# Designing a minibinder against the separin peptidase domain

A cysteine sits in a loop of the peptidase C50 domain of Emericella nidulans separin, next to a stretch of hydrophobic strand residues. This surface is the target of an 85-residue minibinder. The structures and binding effects described here all come from computation, and none is a laboratory measurement.

Target sequence: RRNGTYILNPTGDLKTTQETFEKDLSSLKGWTGMVNRQPTEDEFKDSLQSKSLFLYFGHGSGAQYIRGRTVKRLDRCAVAFLMGCSSGTLTEAGEY

Starting binder: MSAFMERLLELMDEAVEAVENNDAKALIALHRQVPQLAYDYLKRISKEKGLKPTPADLGHIKQPKKYKVIRVNGQLVLIPLDDNQ

Co-folded model of the target and the binder:
């Protein structure tokens, strides 16, 4: 019903995470995803712009794939759940 | 559909509504709940399947302690902050 995009285990080292979530995510109607493959910046950008929801199961905030200024310039943005974010880190904006 | 996926979809639907209602407090709460649900599920399924999650598997799913609230073309967006050492 709700549509979305997922990125799962892009670096390949999160094998248990991939095994845990892959079947459930691949069964979702209206969802598309990338598994065990690093997205290009355009692919990450399209994931944020094209659907209602975005799930990222990877290291960090995904900043290695998309610059924060690119995110700020989007026409619209999915509600994103970035599972790999850790505390206390500044990205491009430098705010808490 | 598994119970985990049903609950995840419910929480994500609430997050879309929070954005539509410009409700940052609700959106913040949901950004804490979803990772917790995913982490609990990872641990449960790993145990059930006899999998051994690595430290990376266990450590990459975290509740953000800090995040930045921004607007993208008027739309409320939460950006979790990375640890910058």
């Amino acid at each position: 019903r709700r549509n979305g995009t997922y990125i799962l285990n892009p670096t390949g080292d999160l094998k248990t995470t991939q095994e845990t979530f892959e079947k459930d995510l691949s069964s979702l109607k209206g969802w598309t995803g990338m598994v065990n493959r690093q997205p290009t910046e355009d692919e990450f950008k399209d994931s944020l712009q094209s659907k209602s929801l975005f799930l990222y199961f990877g290291h960090g905030s995904g900043a290695q794939y998309i610059r924060g200024r690119t995110v700020k310039r989007l026409d619209r943005c999915a509600v994103a759940f970035l599972m790999g974010c850790s505390s206390g880190t500044l990205t491009e904006a430098g705010e808490y | 559909m598994s119970a985990f996926m049903e609950r995840l979809l419910e929480l994500m639907d609430e997050a879309v509504e929070a954005v539509e209602n410009n409700d940052a407090k609700a959106l913040i709460a949901l950004h804490r709940q979803v990772p917790q649900l995913a982490y609990d599920y990872l641990k449960r399924i790993s145990k059930e399947k006899g999998l051994k999650p690595t430290p990376a598997d266990l450590g990459h799913i975290k509740q953000p302690k800090k995040y930045k609230v921004i607007r993208v073309n008027g739309q409320l967006v939460l950006i979790p902050l990375d640890d910058n050492q």

The binder's first two helices cover target F21, L53, L55 and F81. Its third helix meets target T16 and T17, and two strands reach target C77 and C85. Each trial applies one or more swaps to the parent sequence, the best design up to that point.

## Trial 1: L81S

Binder L81, in strand 2, only grazes target T91. With serine there, the design ranks about level, and the parent sequence stays. S81 brushes target L90 instead, which suggests that this peripheral leucine contributes little.

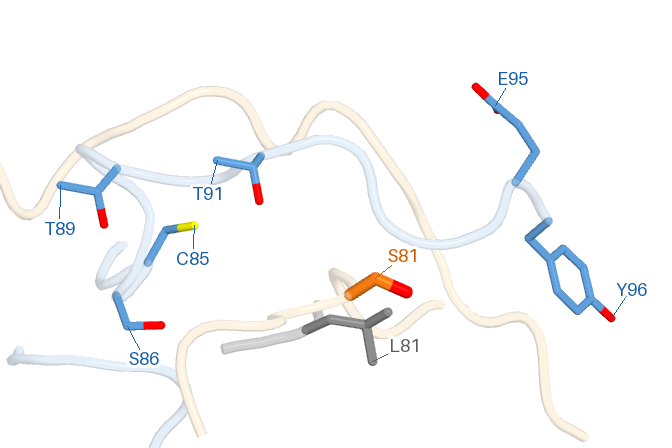
L81S beside target C85, S86 and T91, with the old side chain gray, the new one orange and target residues blue. The close-ups each come from a single predicted structure, whose polar contacts are dashed; the text goes by what most predictions agree on, which may be fewer bonds.

## Trial 2: D13Y/A15L/Y67E

In helix 1, binder D13 lies against target R2 and A15 against target F81, while Y67 in strand 1 has no lasting partner. The swaps are predicted to impair binding and are dropped.

Y13 keeps target R2, adds L53 and hydrogen-bonds to W31. L15 still meets target F81, and E67 skims target S87. However, the binder shifts, and helix 1 loses contacts with target F21, L28 and W31. Added bulk may unseat the helix, though no swap is isolated.

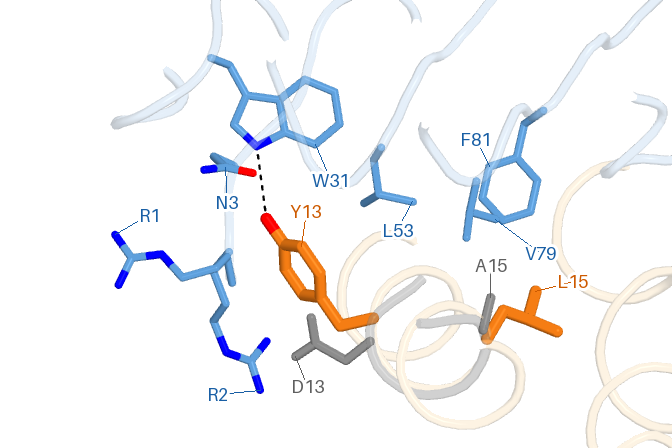
D13Y/A15L with target R2, W31, L53 and F81.

## Trial 3: K66L/L81H

Binder K66, in strand 1, makes no consistent contact, and L81 lightly touches target T91. The variant ranks higher and becomes the parent sequence. Neither new side chain settles on the target, but the pose changes and binder P80 moves from target C85 to S61. The contacts do not explain the gain.

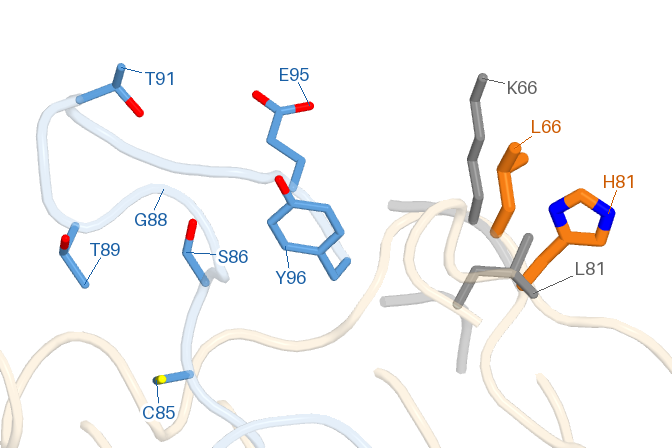
K66L/L81H near target C85, T89, T91 and Y96.

## Trial 4: H60M/Q75K

Binder H60, in helix 3, rests on target L14, T17 and F57, hydrogen-bonds to T17, and pairs its backbone with G84 and C85. Binder Q75, in strand 2, bonds to the backbone of target C77. The ranking is essentially unchanged, and neither swap is kept.

M60 lies against target L14, T17, G58 and H59, while K75 disengages. New packing, including some along helix 1, may offset the lost hydrogen bonds.

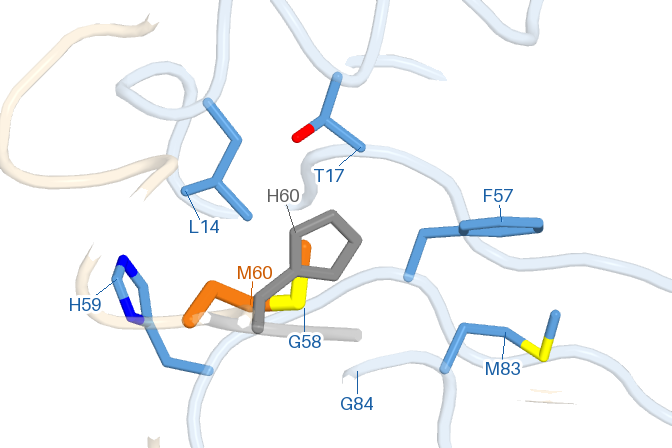
H60M among target L14, T17, F57, G58 and H59.

## Trial 5: H31M/K65T

In helix 2, binder H31 touches target F81 and hydrogen-bonds to the backbone of target A80. K65, in strand 1, has no regular partner. This pair ranks lower and is discarded.

M31 contacts target A80, F81 and L90. T65 contacts target S61, L82 and C85, and its backbone bonds to T89. Methionine cannot replace histidine's hydrogen bond, which may outweigh the added packing, although K65T could also be responsible.

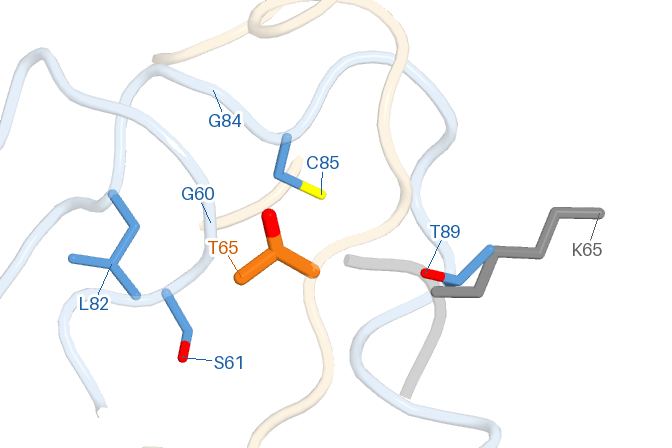
K65T near target S61, L82, C85 and T89, with the old binder laid onto the new pose.

## Trial 6: S2N

Binder S2, just before helix 1, is at the edge of contact with target D24. Asparagine is predicted to improve binding slightly and joins the parent sequence. N2 hydrogen-bonds to target D24, probably because its amide reaches the carboxylate more easily than the shorter serine does.

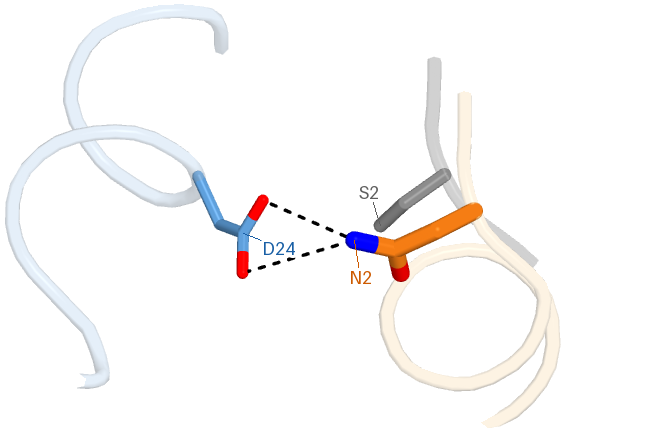
S2N beside target D24.

## Trial 7: L9Q

Binder L9, in helix 1, leans on target L28. Glutamine ranks about the same and is not adopted. Q9 keeps that contact and adds target R1, while the salt bridge between binder D13 and target R2 is lost. The position seems exposed enough to accept a polar side chain.

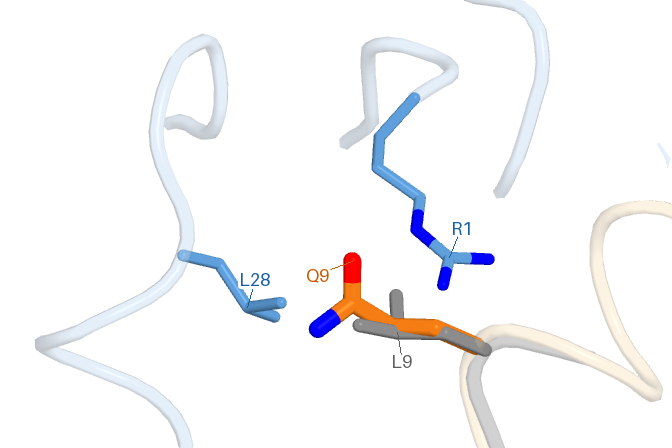
L9Q with target R1 and L28.

## Trial 8: A26T/V77M/H81L

Binder V77, in strand 2, sits against target C77, whereas A26 in helix 2 and H81 have no stable contacts. Together the swaps are predicted to impair binding, so the parent sequence stands.

M77 spans target V71 and C77, and T26 and L81 remain unengaged. Binder D13 loses its salt bridge to target R2, and binder Y39 and P80 leave target S86 and S61. These losses may matter, but they do not single out a swap.

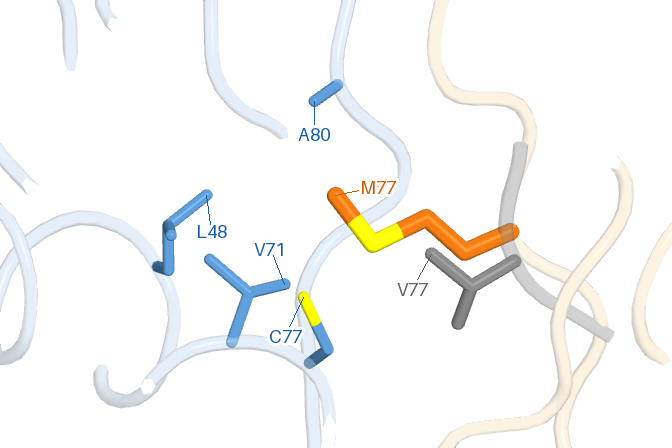
V77M among target L48, V71, C77 and A80.

## Trial 9: M12W/A15F/L51R

Binder M12, in helix 1, nestles among target W31, L53, L55 and F81, and its neighbor A15 also meets F81. The binder loop residue L51 covers target T16 and E19. The design ranks far lower and is dropped.

W12 now lies on target S52, L53 and V79, and F15 on target V79 and F81. R51 forms a salt bridge with target E19 and a hydrogen bond with T20. The pose shifts, plausibly because two large rings do not fit where helix 1 originally sits, though R51 may share the blame.

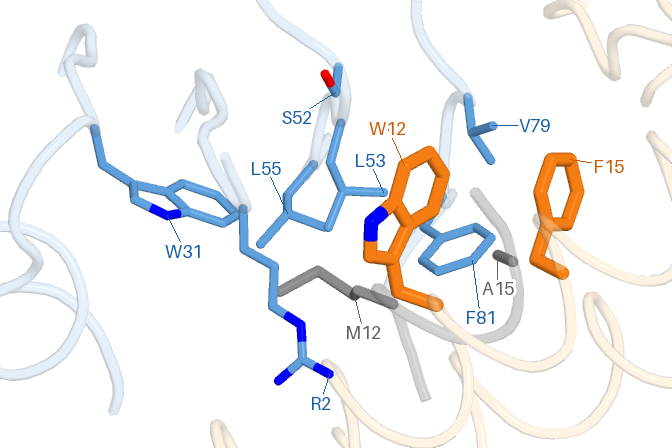
M12W/A15F with target W31, L53, L55, V79 and F81.

## Trial 10: K52P

Binder K52, in the loop before helix 3, makes only glancing contact with target T16. Predicted binding hardly changes, and the swap is left out. The backbone at P52 bonds to target T16, but binder L51 and P53 lose their hold on that threonine, apparently an even trade.

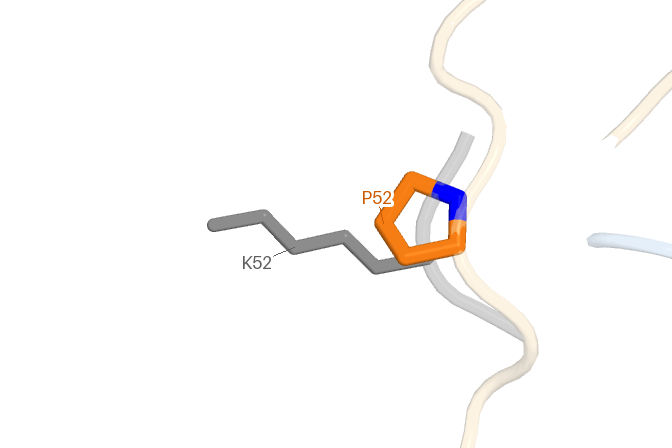
K52P, with no target residue near enough to be drawn.

## Trial 11: L8M/D57M/Q75Y

Binder L8, in helix 1, skims target L55 and M83. D57, in helix 3, touches target L14 and T16 and hydrogen-bonds to both the side chain and backbone of T17. Binder Q75 bonds to the backbone of target C77. The variant ranks level with the parent sequence, which is retained.

In a shifted pose, M8 reaches target F21, M57 bonds to target T17 through its own backbone, and Y75 grazes target C77 and V79. Fresh helix 1 contacts may compensate, but the contacts do not clearly explain why losing the aspartate costs so little.

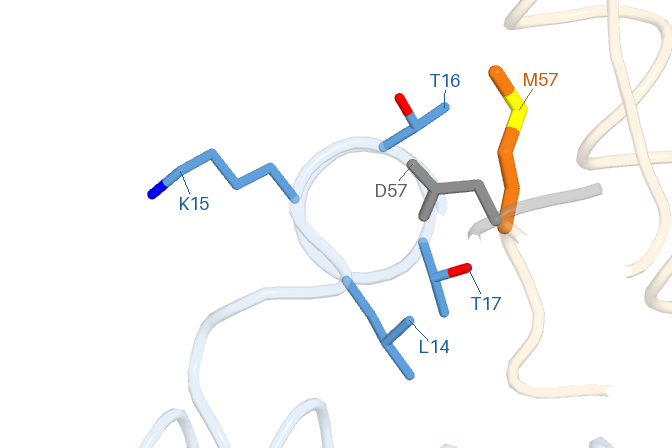
D57M beside target L14, K15, T16 and T17.

## Trial 12: E6K/Q63L/L66K

Binder E6, in helix 1, has no settled contact, the loop residue Q63 meets target S87, and L66 in this parent sequence touches target T91. The swaps leave the ranking about where it is and are not carried forward.

K6 stays free. The binder repositions, with L63 against target Y96 and L66K leaving only a light touch there, but contacts with target S61 and S86 disappear. One set of peripheral contacts seems to replace another.

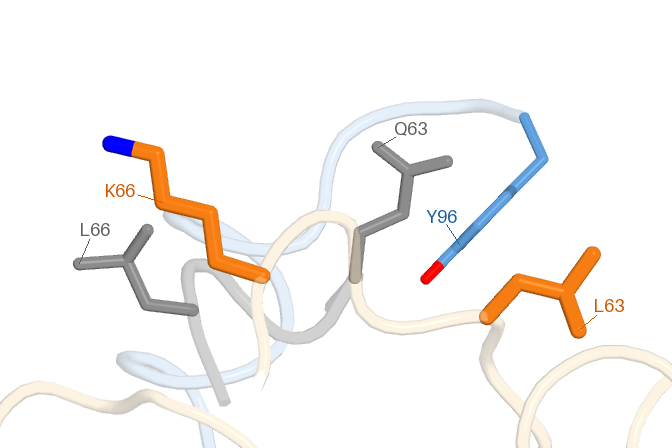
Q63L/L66K near target Y96, with the old binder superimposed on the new pose.

## Trial 13: P35V/V77M/H81L

Binder P35, within helix 2, brushes target L82, M83 and C85. V77 rests on target C77, and H81 has no lasting partner. The combination is predicted to improve binding and becomes the parent sequence.

V35 lightly touches target M83, M77 covers target V71 and C77, and L81 skims target C85, S86 and L90. As the pose adjusts, binder H31 transfers its hydrogen bond from the backbone of target A80 to that of L82.

Trial 8 applies the same V77M/H81L to the same parent sequence and ranks lower, so the difference lies in adding P35V, omitting A26T, or both. Proline lacks the backbone NH that helical hydrogen bonding uses, and replacing it may let helix 2 seat better.

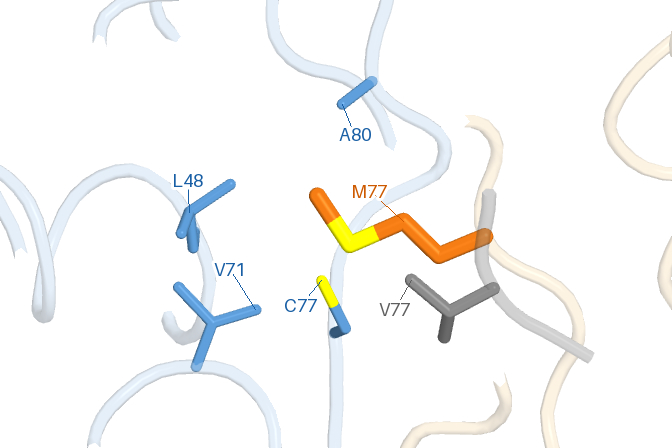
V77M with target L48, V71, C77 and A80.

## Trial 14: M12Q/L51M/I61L

Binder M12 contacts target W31, L53, L55 and F81, and L51 contacts target T16 and E19. I61, in the loop after helix 3, touches target F21, F57 and M83. No clear change in rank follows, and the swaps are set aside.

Q12 lies along target R2 and L53 and bonds to the backbone of R1 and N3, perhaps making up for lost hydrophobic packing. M51 keeps both partners, while L61 keeps target F57 and M83.

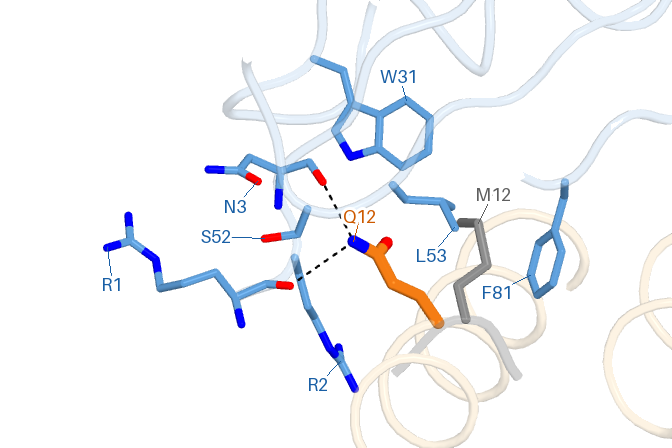
M12Q with target R1, R2, N3 and L53.

## Trial 15: M12A

This swap trims binder M12, which reaches target W31, L53, L55 and F81, to a methyl group. Predicted binding holds about steady, and the parent sequence keeps methionine. A12 still touches target L53 and F81, and binder L9 picks up target W31. Neighbors appear able to cover for a small residue here, so methionine matters less than its contacts suggest.

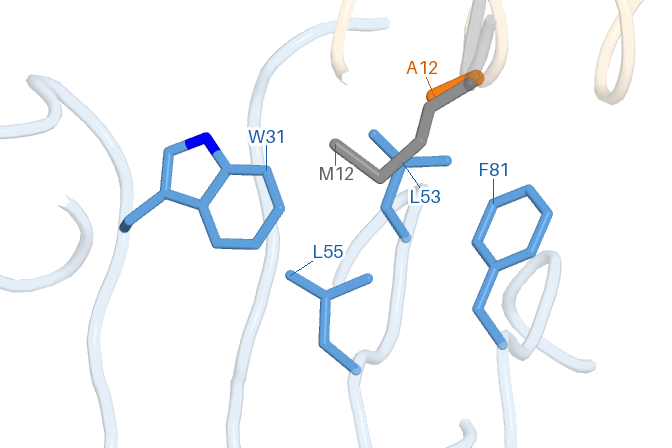
M12A among target W31, L53, L55 and F81.

## Trial 16: D82I

Binder D82, in the terminal loop, lies against target C85. Isoleucine ranks much the same and is not retained. I82 preserves the contact and pairs its backbone with target S86, while binder I61 leaves target F57. Side-chain charge seems unimportant at this spot.

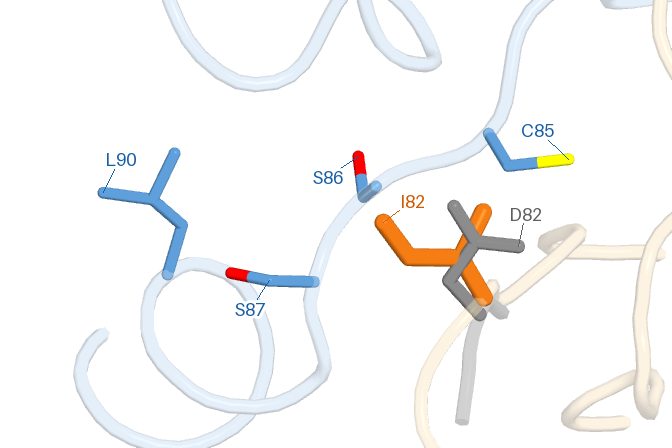
D82I beside target C85, S86, S87 and L90.

## Trial 17: V19M/K68F/N84V

Binder V19, in helix 1, touches target V79. K68, in strand 1, bonds to the backbone of target Y96 and sits near the similarly charged target K72. N84, in the binder's tail, is unengaged. The design ranks lower, leaving the parent sequence in place.

M19 stays on target V79, but binder V16 loses it. F68 gives up the hydrogen bond and meets target T91, and V84 grazes target S87. Crowding around target V79 or the lost bond may outweigh any relief of charge repulsion.

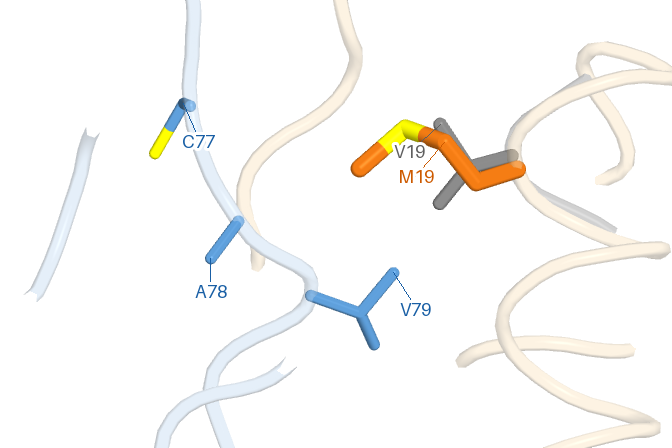
V19M near target C77, A78 and V79.

## Trial 18: M5Y

Binder M5, in helix 1, lies across target D24 and L28. Tyrosine is predicted to leave binding about the same and is not kept. Y5 contacts target D24 and L25, binder M1 takes over target L28, and binder N2 loses its bond to target D24. The gains and losses appear to cancel.

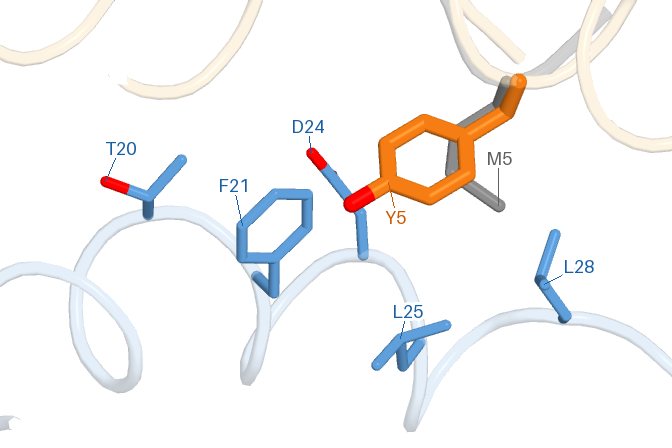
M5Y with target F21, D24, L25 and L28.

## The best design

The design from trial 13 is the best overall. It carries S2N/P35V/K66L/V77M, with position 81 back at its original leucine. It ranks far higher than the starting binder, and its interface is predicted with confidence.

Final binder: MNAFMERLLELMDEAVEAVENNDAKALIALHRQVVQLAYDYLKRISKEKGLKPTPADLGHIKQPKLYKVIRVNGQLMLIPLDDNQ

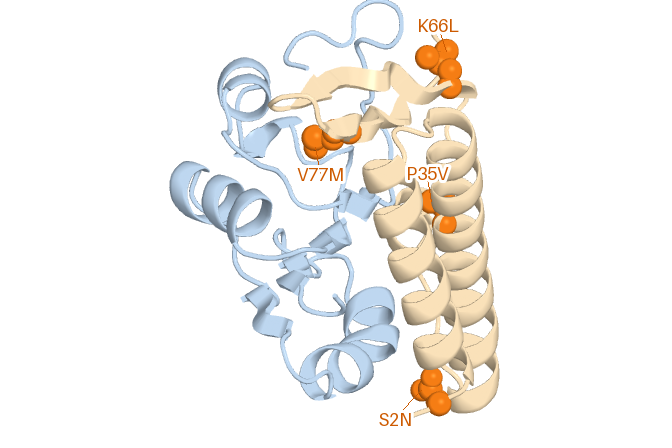
The whole final complex, with the target pale blue, the binder pale orange and side chains that differ from the start as orange spheres.

## What this target wants from a binder

The predictions favor a closely fitted hydrophobic face. Binder M12, A15, V16, V19 and V34 cover the strand surface around target L53, V79 and F81, while binder F4, A38, Y41, L42 and I61 surround target F21. Position 12 accepts methionine, glutamine or alanine. Extra bulk at 12, 13, 15 or 19 appears only in lower-ranking designs, always alongside other swaps, so modest side chains are the safer choice, especially alanine at 15.

Around that face, the favored design uses polar side chains: binder N2 and Y41 bond to target D24, K49 pairs with target E19, and H31 and K68 bond to the target backbone. Asparagine at 2 gives the only isolated predicted gain, a slight one. Designs that replace H31 or K68 with a nonpolar residue rank lower, whereas those replacing binder D57, H60 or Q75 hold level, again within combined swaps.

The predictions also favor valine over proline at 35 when combined with methionine at 77, against target V71 and C77, and leucine at 81. Single swaps at 9, 52, 81 and 82 offer little. New contacts alone are a poor guide, and the main thing to avoid appears to be bulk that moves helix 1 off the target's hydrophobic strands.